# Mutating a minibinder against Transport and Golgi organization protein 2

The target is Transport and Golgi organization protein 2 from Actinocatenispora.

Target sequence: MCTVLASLRPDADWPVLVLAVRDEMLGRPWQPPARHWPDRPRLLGGLDEQAGGTWLAVDPAAGRIACVLNASGRPADPVGRTSRGGLPLAAAAGEAAPAELTGYDPCHLLVIDGGVLCVTTWDGYEPHRYRLTAGDHLFVNQGRWLGPADRRSPRAAHFGPRFAAAERPEPAPGKPVADAWAPWLALLDGPDVPAPSDPRALLARSVQDDGTVWGTSSVTLLGLSATGELRYDFRPGAEAAAGWSPIETG

Starting binder: MVEKLVKEAREEGLGFDPYEQGLLVKSKLAEELDKIKEKYPDDPEIVERVKEIFDEILKEAKEELKQ

Here is the predicted structure of the unmutated complex.
Amino acid sequence: MCTVLASLRPDADWPVLVLAVRDEMLGRPWQPPARHWPDRPRLLGGLDEQAGGTWLAVDPAAGRIACVLNASGRPADPVGRTSRGGLPLAAAAGEAAPAELTGYDPCHLLVIDGGVLCVTTWDGYEPHRYRLTAGDHLFVNQGRWLGPADRRSPRAAHFGPRFAAAERPEPAPGKPVADAWAPWLALLDGPDVPAPSDPRALLARSVQDDGTVWGTSSVTLLGLSATGELRYDFRPGAEAAAGWSPIETG
Amino acid sequence: MVEKLVKEAREEGLGFDPYEQGLLVKSKLAEELDKIKEKYPDDPEIVERVKEIFDEILKEAKEELKQ
Repeated sequence: MCTVLASLRPDADWPVLVLAVRDEMLGRPWQPPARHWPDRPRLLGGLDEQAGGTWLAVDPAAGRIACVLNASGRPADPVGRTSRGGLPLAAAAGEAAPAELTGYDPCHLLVIDGGVLCVTTWDGYEPHRYRLTAGDHLFVNQGRWLGPADRRSPRAAHFGPRFAAAERPEPAPGKPVADAWAPWLALLDGPDVPAPSDPRALLARSVQDDGTVWGTSSVTLLGLSATGELRYDFRPGAEAAAGWSPIETG
Repeated sequence: MVEKLVKEAREEGLGFDPYEQGLLVKSKLAEELDKIKEKYPDDPEIVERVKEIFDEILKEAKEELKQ
């Protein structure tokens, strides 16, 4: 996963809203969100068929969301390397983050539980852990966007101010996706968004030297209501024409 | 230079922890390195030496921010 916006507003009808963009090699096999893990039958998430884990999982009954982003840093030793895709599964199930991260490639683990976002950033050297209780927080591979002075990511520098200025969605049950998420869809799919090859692009596409394509494989929109309702909307690929599918939560 | 960078990171990063303030210093140094690359497009040795200096400045700034 390459980009996550988490919007926390404890007093709203929808205290938690999430936009998540997964970039990956487009040839990497995956399945759309479903209950793919029999040993954790409540979890919903996309299946990474190559590694068997996920990039994002939810437990609708617990109101818990977990996801993992790629991060910069020192890669794990190939001997003993562990897929990061198990981290969001364990976290969504309510398990504590591992004390030892040495076998994982660099990542950001984001866990929303009880309306609080707990972050673990692993750069291959040391973990950095913190909690966020309110506000809009944009995460990219470089980490949490730290505001206008943070120029590490062209994507975050472009979209951070724009998400902060946008009206906050109200994804009430029964609203079509176009109405439920309108302010965020304007930033995702609007006419002035950076081209897919631009370093600022939220919906990315890059042709590699060997002709394979890296790019946005899916987009996810999540809402947790103050009454415990979860809304989960999923779009395969980068293009608005692919359409949104509601994911049954339960 | 370190003192100025640390002061700016604390001011601009009010509410962020010292680790995150260090990321703001890194961001500023990366922007300055980009300006050096633009000024000296045909001299990779100057760019590499400036990068080495900036890496040392970043180490010192991170240490001072922990205070």

All structures and binding effects here are computed, not measured, and reflect a prediction model's judgment of the interface.

## 1. What happens with E to H at binder position 12, E to D at 20, L to F at 23 and S to T at 27?

The design scores far below the starting binder, which remains the incumbent. Originally, binder E20 forms a salt bridge with target R144, and binder L23 rests against target L146 and R152. The mutant cannot be placed reliably, and no single mutation can be blamed.

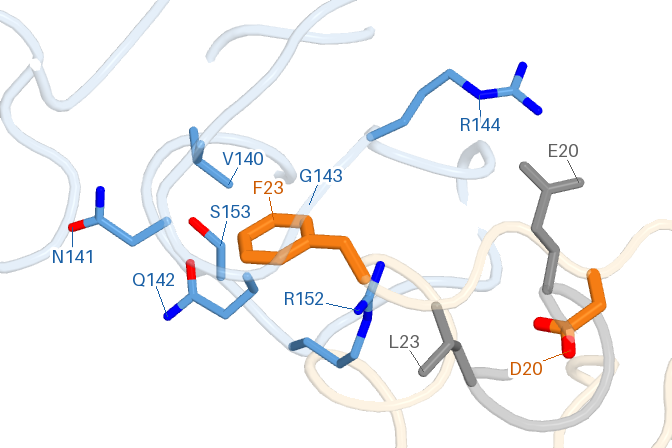
E to D at position 20 and L to F at 23 on the earlier pose, with old side chains gray, new ones orange and target residues, including R144 and R152, blue. In every panel, a dashed line is a polar contact in that particular model; the text counts only contacts that most of the models share.

## 2. What about F to L at position 16, L to Y at 23 and S to W at 27?

Predicted binding is greatly reduced. The incumbent's S27 hydrogen-bonds to the backbone of target R151, one helical turn from binder L23. Two aromatic rings might crowd this patch, though the mutant's placement is uncertain.

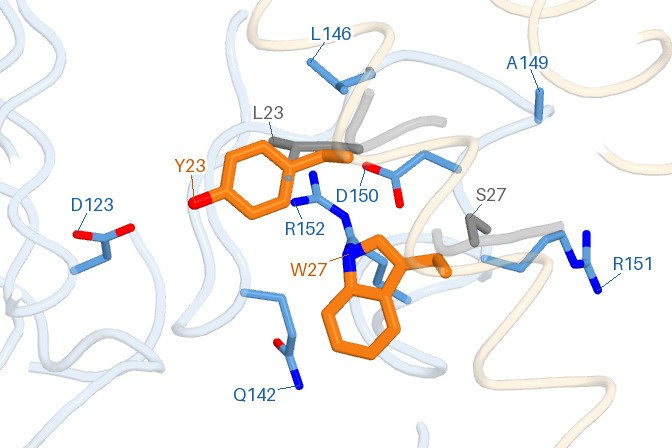
S to W at position 27 and L to Y at 23, near target R151 and R152.

## 3. How do F to I at position 16, D to H at 17, E to M at 20 and L to E at 23 fare?

They underperform badly in silico, leaving no dependable pose. In the incumbent, D17 hydrogen-bonds to target H128 and binder L23 covers target L146. Burying a charge against that leucine could be one cost.

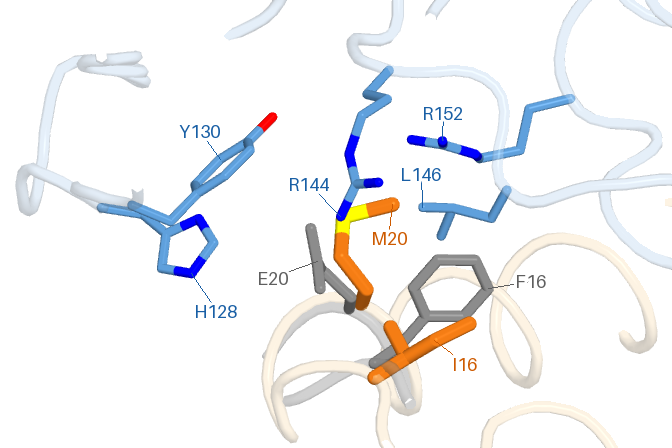
E to M at position 20 and F to I at 16, overlaid on the earlier pose near target R144 and L146.

## 4. What does S to L at position 27 do alone?

It makes a poorer predicted binder, with no trustworthy placement. Leucine lacks the hydroxyl that serine offers the backbone of target R151, and it needs more room. This suggests a preference for a small, polar side chain.

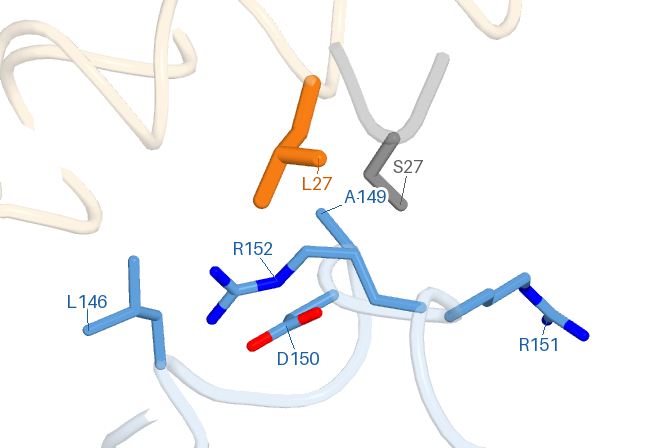
S to L at position 27, near target D150, R151 and R152.

## 5. What follows from D to S at position 17, E to K at 20 and L to A at 23?

The combination is predicted to be very damaging. Its contacts are unresolved, but lysine could repel target R144 where glutamate attracts it, and alanine would cover less of target L146.

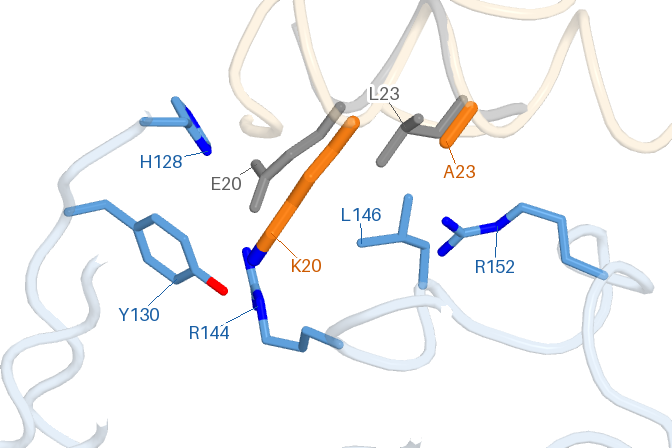
E to K at position 20 and L to A at 23, on the earlier pose beside target R144 and L146.

## 6. What about F to K at position 16, E to D at 20, L to Y at 24 and E to W at 31?

This design scores far below the incumbent and has no clear docking position. Binder F16, E20 and L24 originally surround target L146, while binder E31 lies against target R151. Changing charge, length and bulk together may spoil that fit.

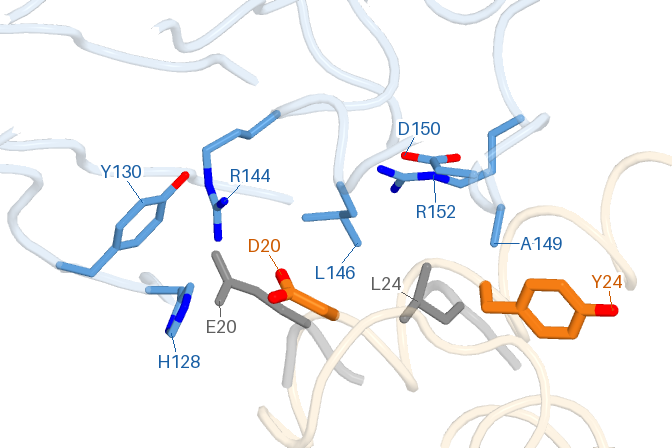
E to D at position 20 and L to Y at 24, near target R144, L146 and A149.

## 7. How do E to Q at position 12, F to L at 16, Y to L at 19 and E to S at 20 fare?

Predicted binding drops sharply. The incumbent's Y19 and E20 both lean on target H128, a strand residue. Smaller replacements may leave it poorly covered, but the model is too unsure of the complex to confirm this.

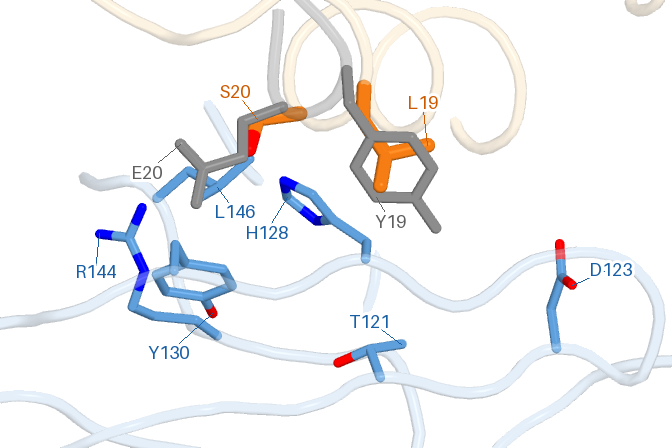
E to S at position 20 and Y to L at 19, near target H128 and R144.

## 8. What happens with E to A at position 12, L to F at 23 and 24, and S to A at 27?

The result is a much poorer predicted binder, without a settled pose. Both original leucines nestle against target L146, where rigid rings may fit less well. Alanine also removes the hydroxyl of binder S27.

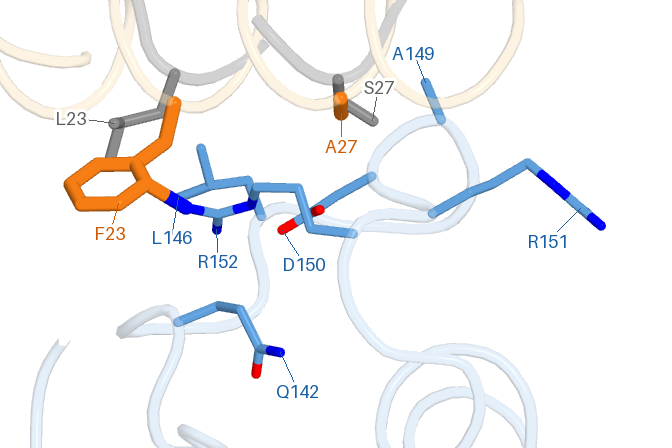
S to A at position 27 and L to F at 23, near target L146 and R151.

## 9. What follows from E to D at position 12, L to E at 14 and I to L at 46?

The design outperforms the incumbent in silico, and all three mutations carry forward. Binder D12 touches target A149 as glutamate does, while binder positions 14 and 46 have no lasting target contact before or after. The contacts do not explain the gain.

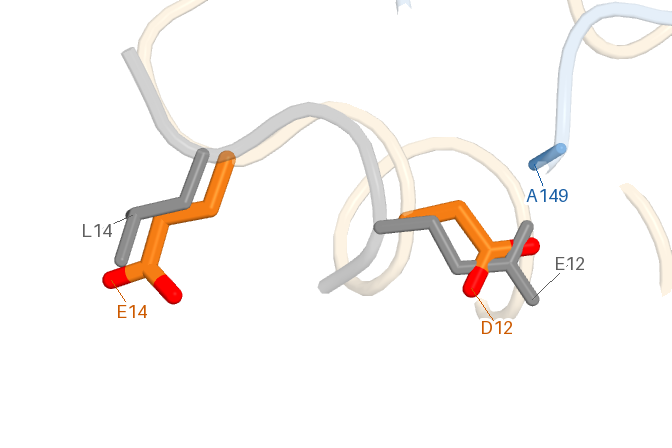
E to D at position 12 and L to E at 14, with target A149.

## 10. What does E to K at position 52 do?

Predicted binding is essentially unchanged, so the incumbent stays. Neither side chain engages the target from this position in the binder's third helix.

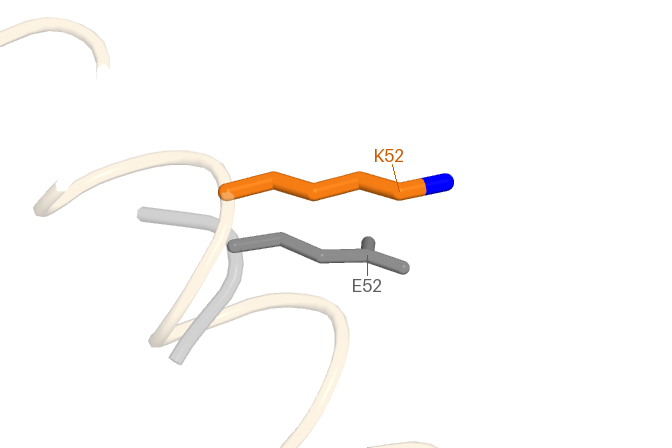
E to K at position 52, with no target residue nearby.

## 11. What about E to L at position 20?

It is predicted to be tolerated, scoring about level with the incumbent, and is not kept. Leucine still meets target H128 and L146 but gives up the salt bridge to R144. Binder F16 also loses touch with that arginine, while binder S27 gains contact with target D150. Packing may therefore matter more than negative charge at position 20.

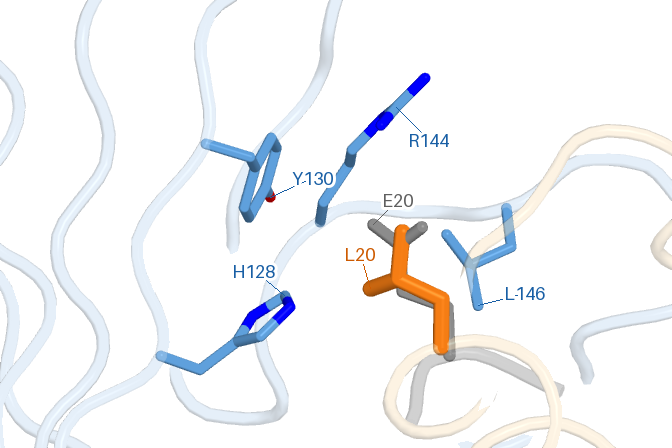
E to L at position 20, among target H128, Y130, R144 and L146.

## 12. How does F to L at position 16 fare alone?

Predicted binding is improved, and this design becomes the incumbent. From a binder loop, phenylalanine touches target R144 and L146, whereas leucine touches only L146. The smaller side chain may simply fit more comfortably. Designs 2 and 7 also contain this mutation, so a losing combination does not condemn each of its members.

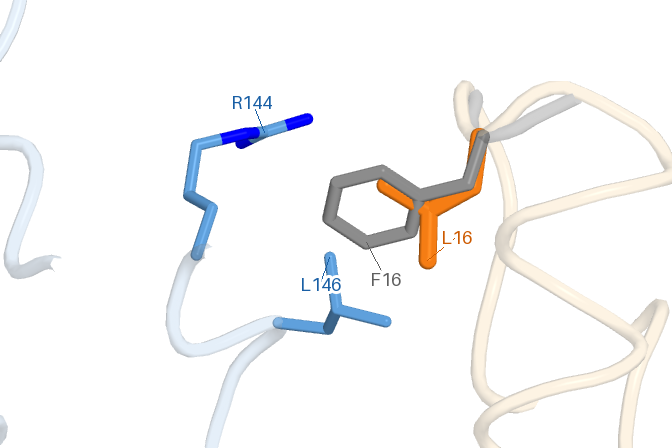
F to L at position 16, beside target R144 and L146.

## 13. What happens with E to L at position 20, L to R at 23 and L to I at 24?

The design falls far below the incumbent in silico, and its placement is unreliable. Since L20 is tolerated in design 11, suspicion falls on the other mutations, although the background now differs. Arginine could repel target R152, and isoleucine's branching could disturb packing against target L146.

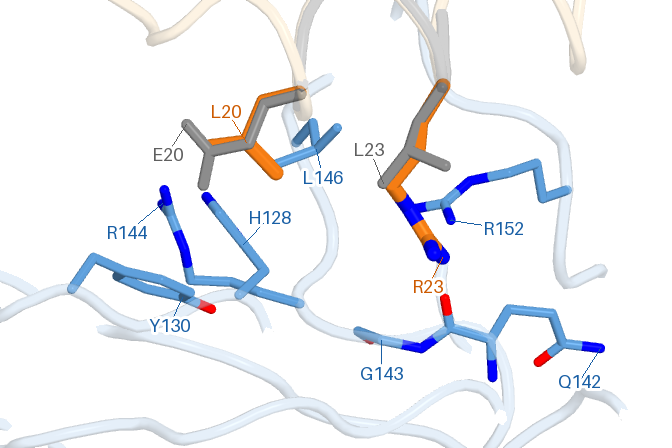
L to R at position 23 and E to L at 20, on the earlier pose near target R144, L146 and R152.

## 14. What about D to L at position 17, L to I at 23 and E to M at 31?

Together they are predicted to be highly damaging, and no convincing complex emerges. The new side chains cannot reproduce the incumbent's hydrogen bond from D17 to target H128 or its salt bridge from E31 to target R151. Either loss, or the reshaping of position 23, could contribute.

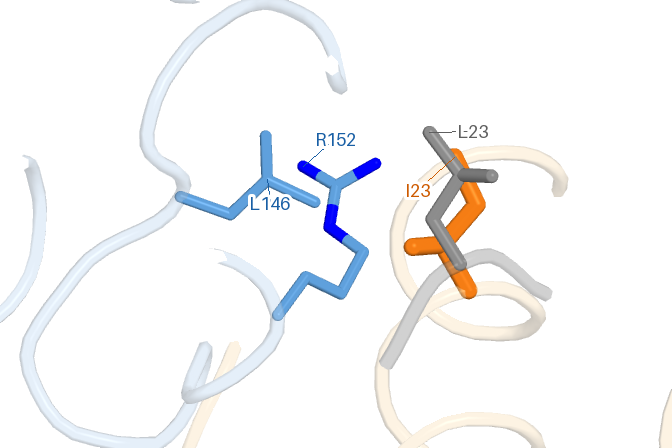
L to I at position 23, beside target L146 and R152.

## 15. What does E to K at position 52 do in the current incumbent?

This time predicted binding is greatly reduced. The position still makes no lasting target contact, and only binder L16 distinguishes this design from design 10. The contacts offer no explanation.

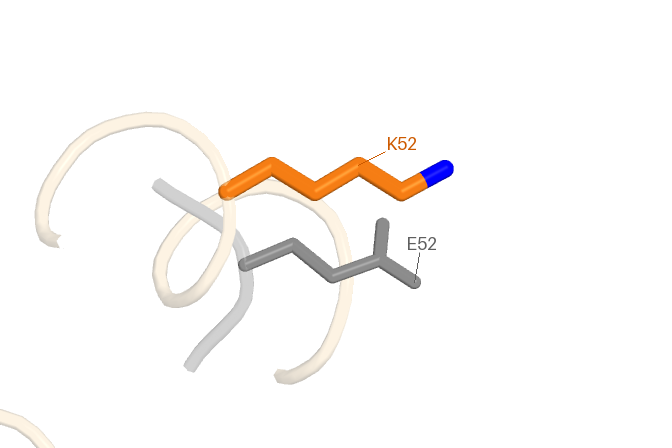
E to K at position 52, with no target residue close enough to show.

## 16. How do K to L at position 26, A to N at 30, I to V at 36 and E to R at 64 fare?

The design scores above the incumbent and replaces it. Binder L26 now lies against target R152 and binder N30 grazes it, where neither predecessor makes steady contact. Binder positions 36 and 64 stay out of the interface. Leucine may suit the arginine's hydrocarbon stem better than a like-charged lysine does, but no design isolates this effect.

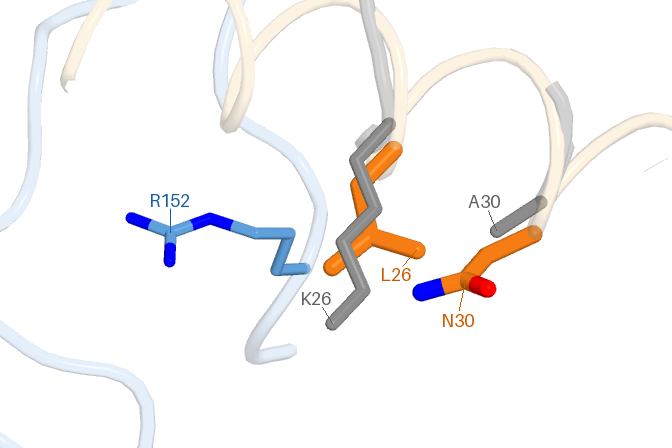
K to L at position 26 and A to N at 30, beside target R152.

## Which design is best overall?

Design 16 is a far better predicted binder than the start. It carries D12, E14, L16, L26, N30, V36, L46 and R64.

Final binder: MVEKLVKEAREDGEGLDPYEQGLLVLSKLNEELDKVKEKYPDDPELVERVKEIFDEILKEAKERLKQ

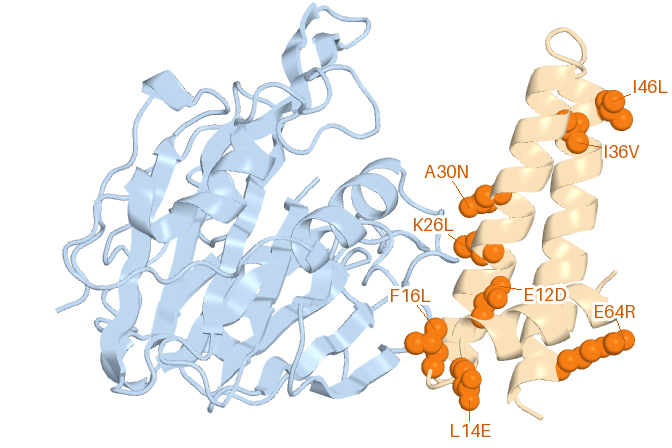
The final complex, with the target pale blue, the binder pale orange and mutated side chains as orange spheres.

## What does this target want from a binder?

The predictions favor leucines at binder positions 16, 23 and 24 around target L146, and possibly another at binder position 26 against target R152. They favor a small hydrogen-bonding residue at binder position 27, where serine finally reaches the backbone of both target R151 and R152.

The best model also keeps binder D17 and Y19 against target H128, and pairs binder E31 with target R151. Binder position 20 accepts glutamate or leucine, both of which span target H128 and L146.

The predictions argue against bulk at position 27 and against K52 alongside L16. Every design replacing L23 or L24 scores far lower, although those mutations never appear alone.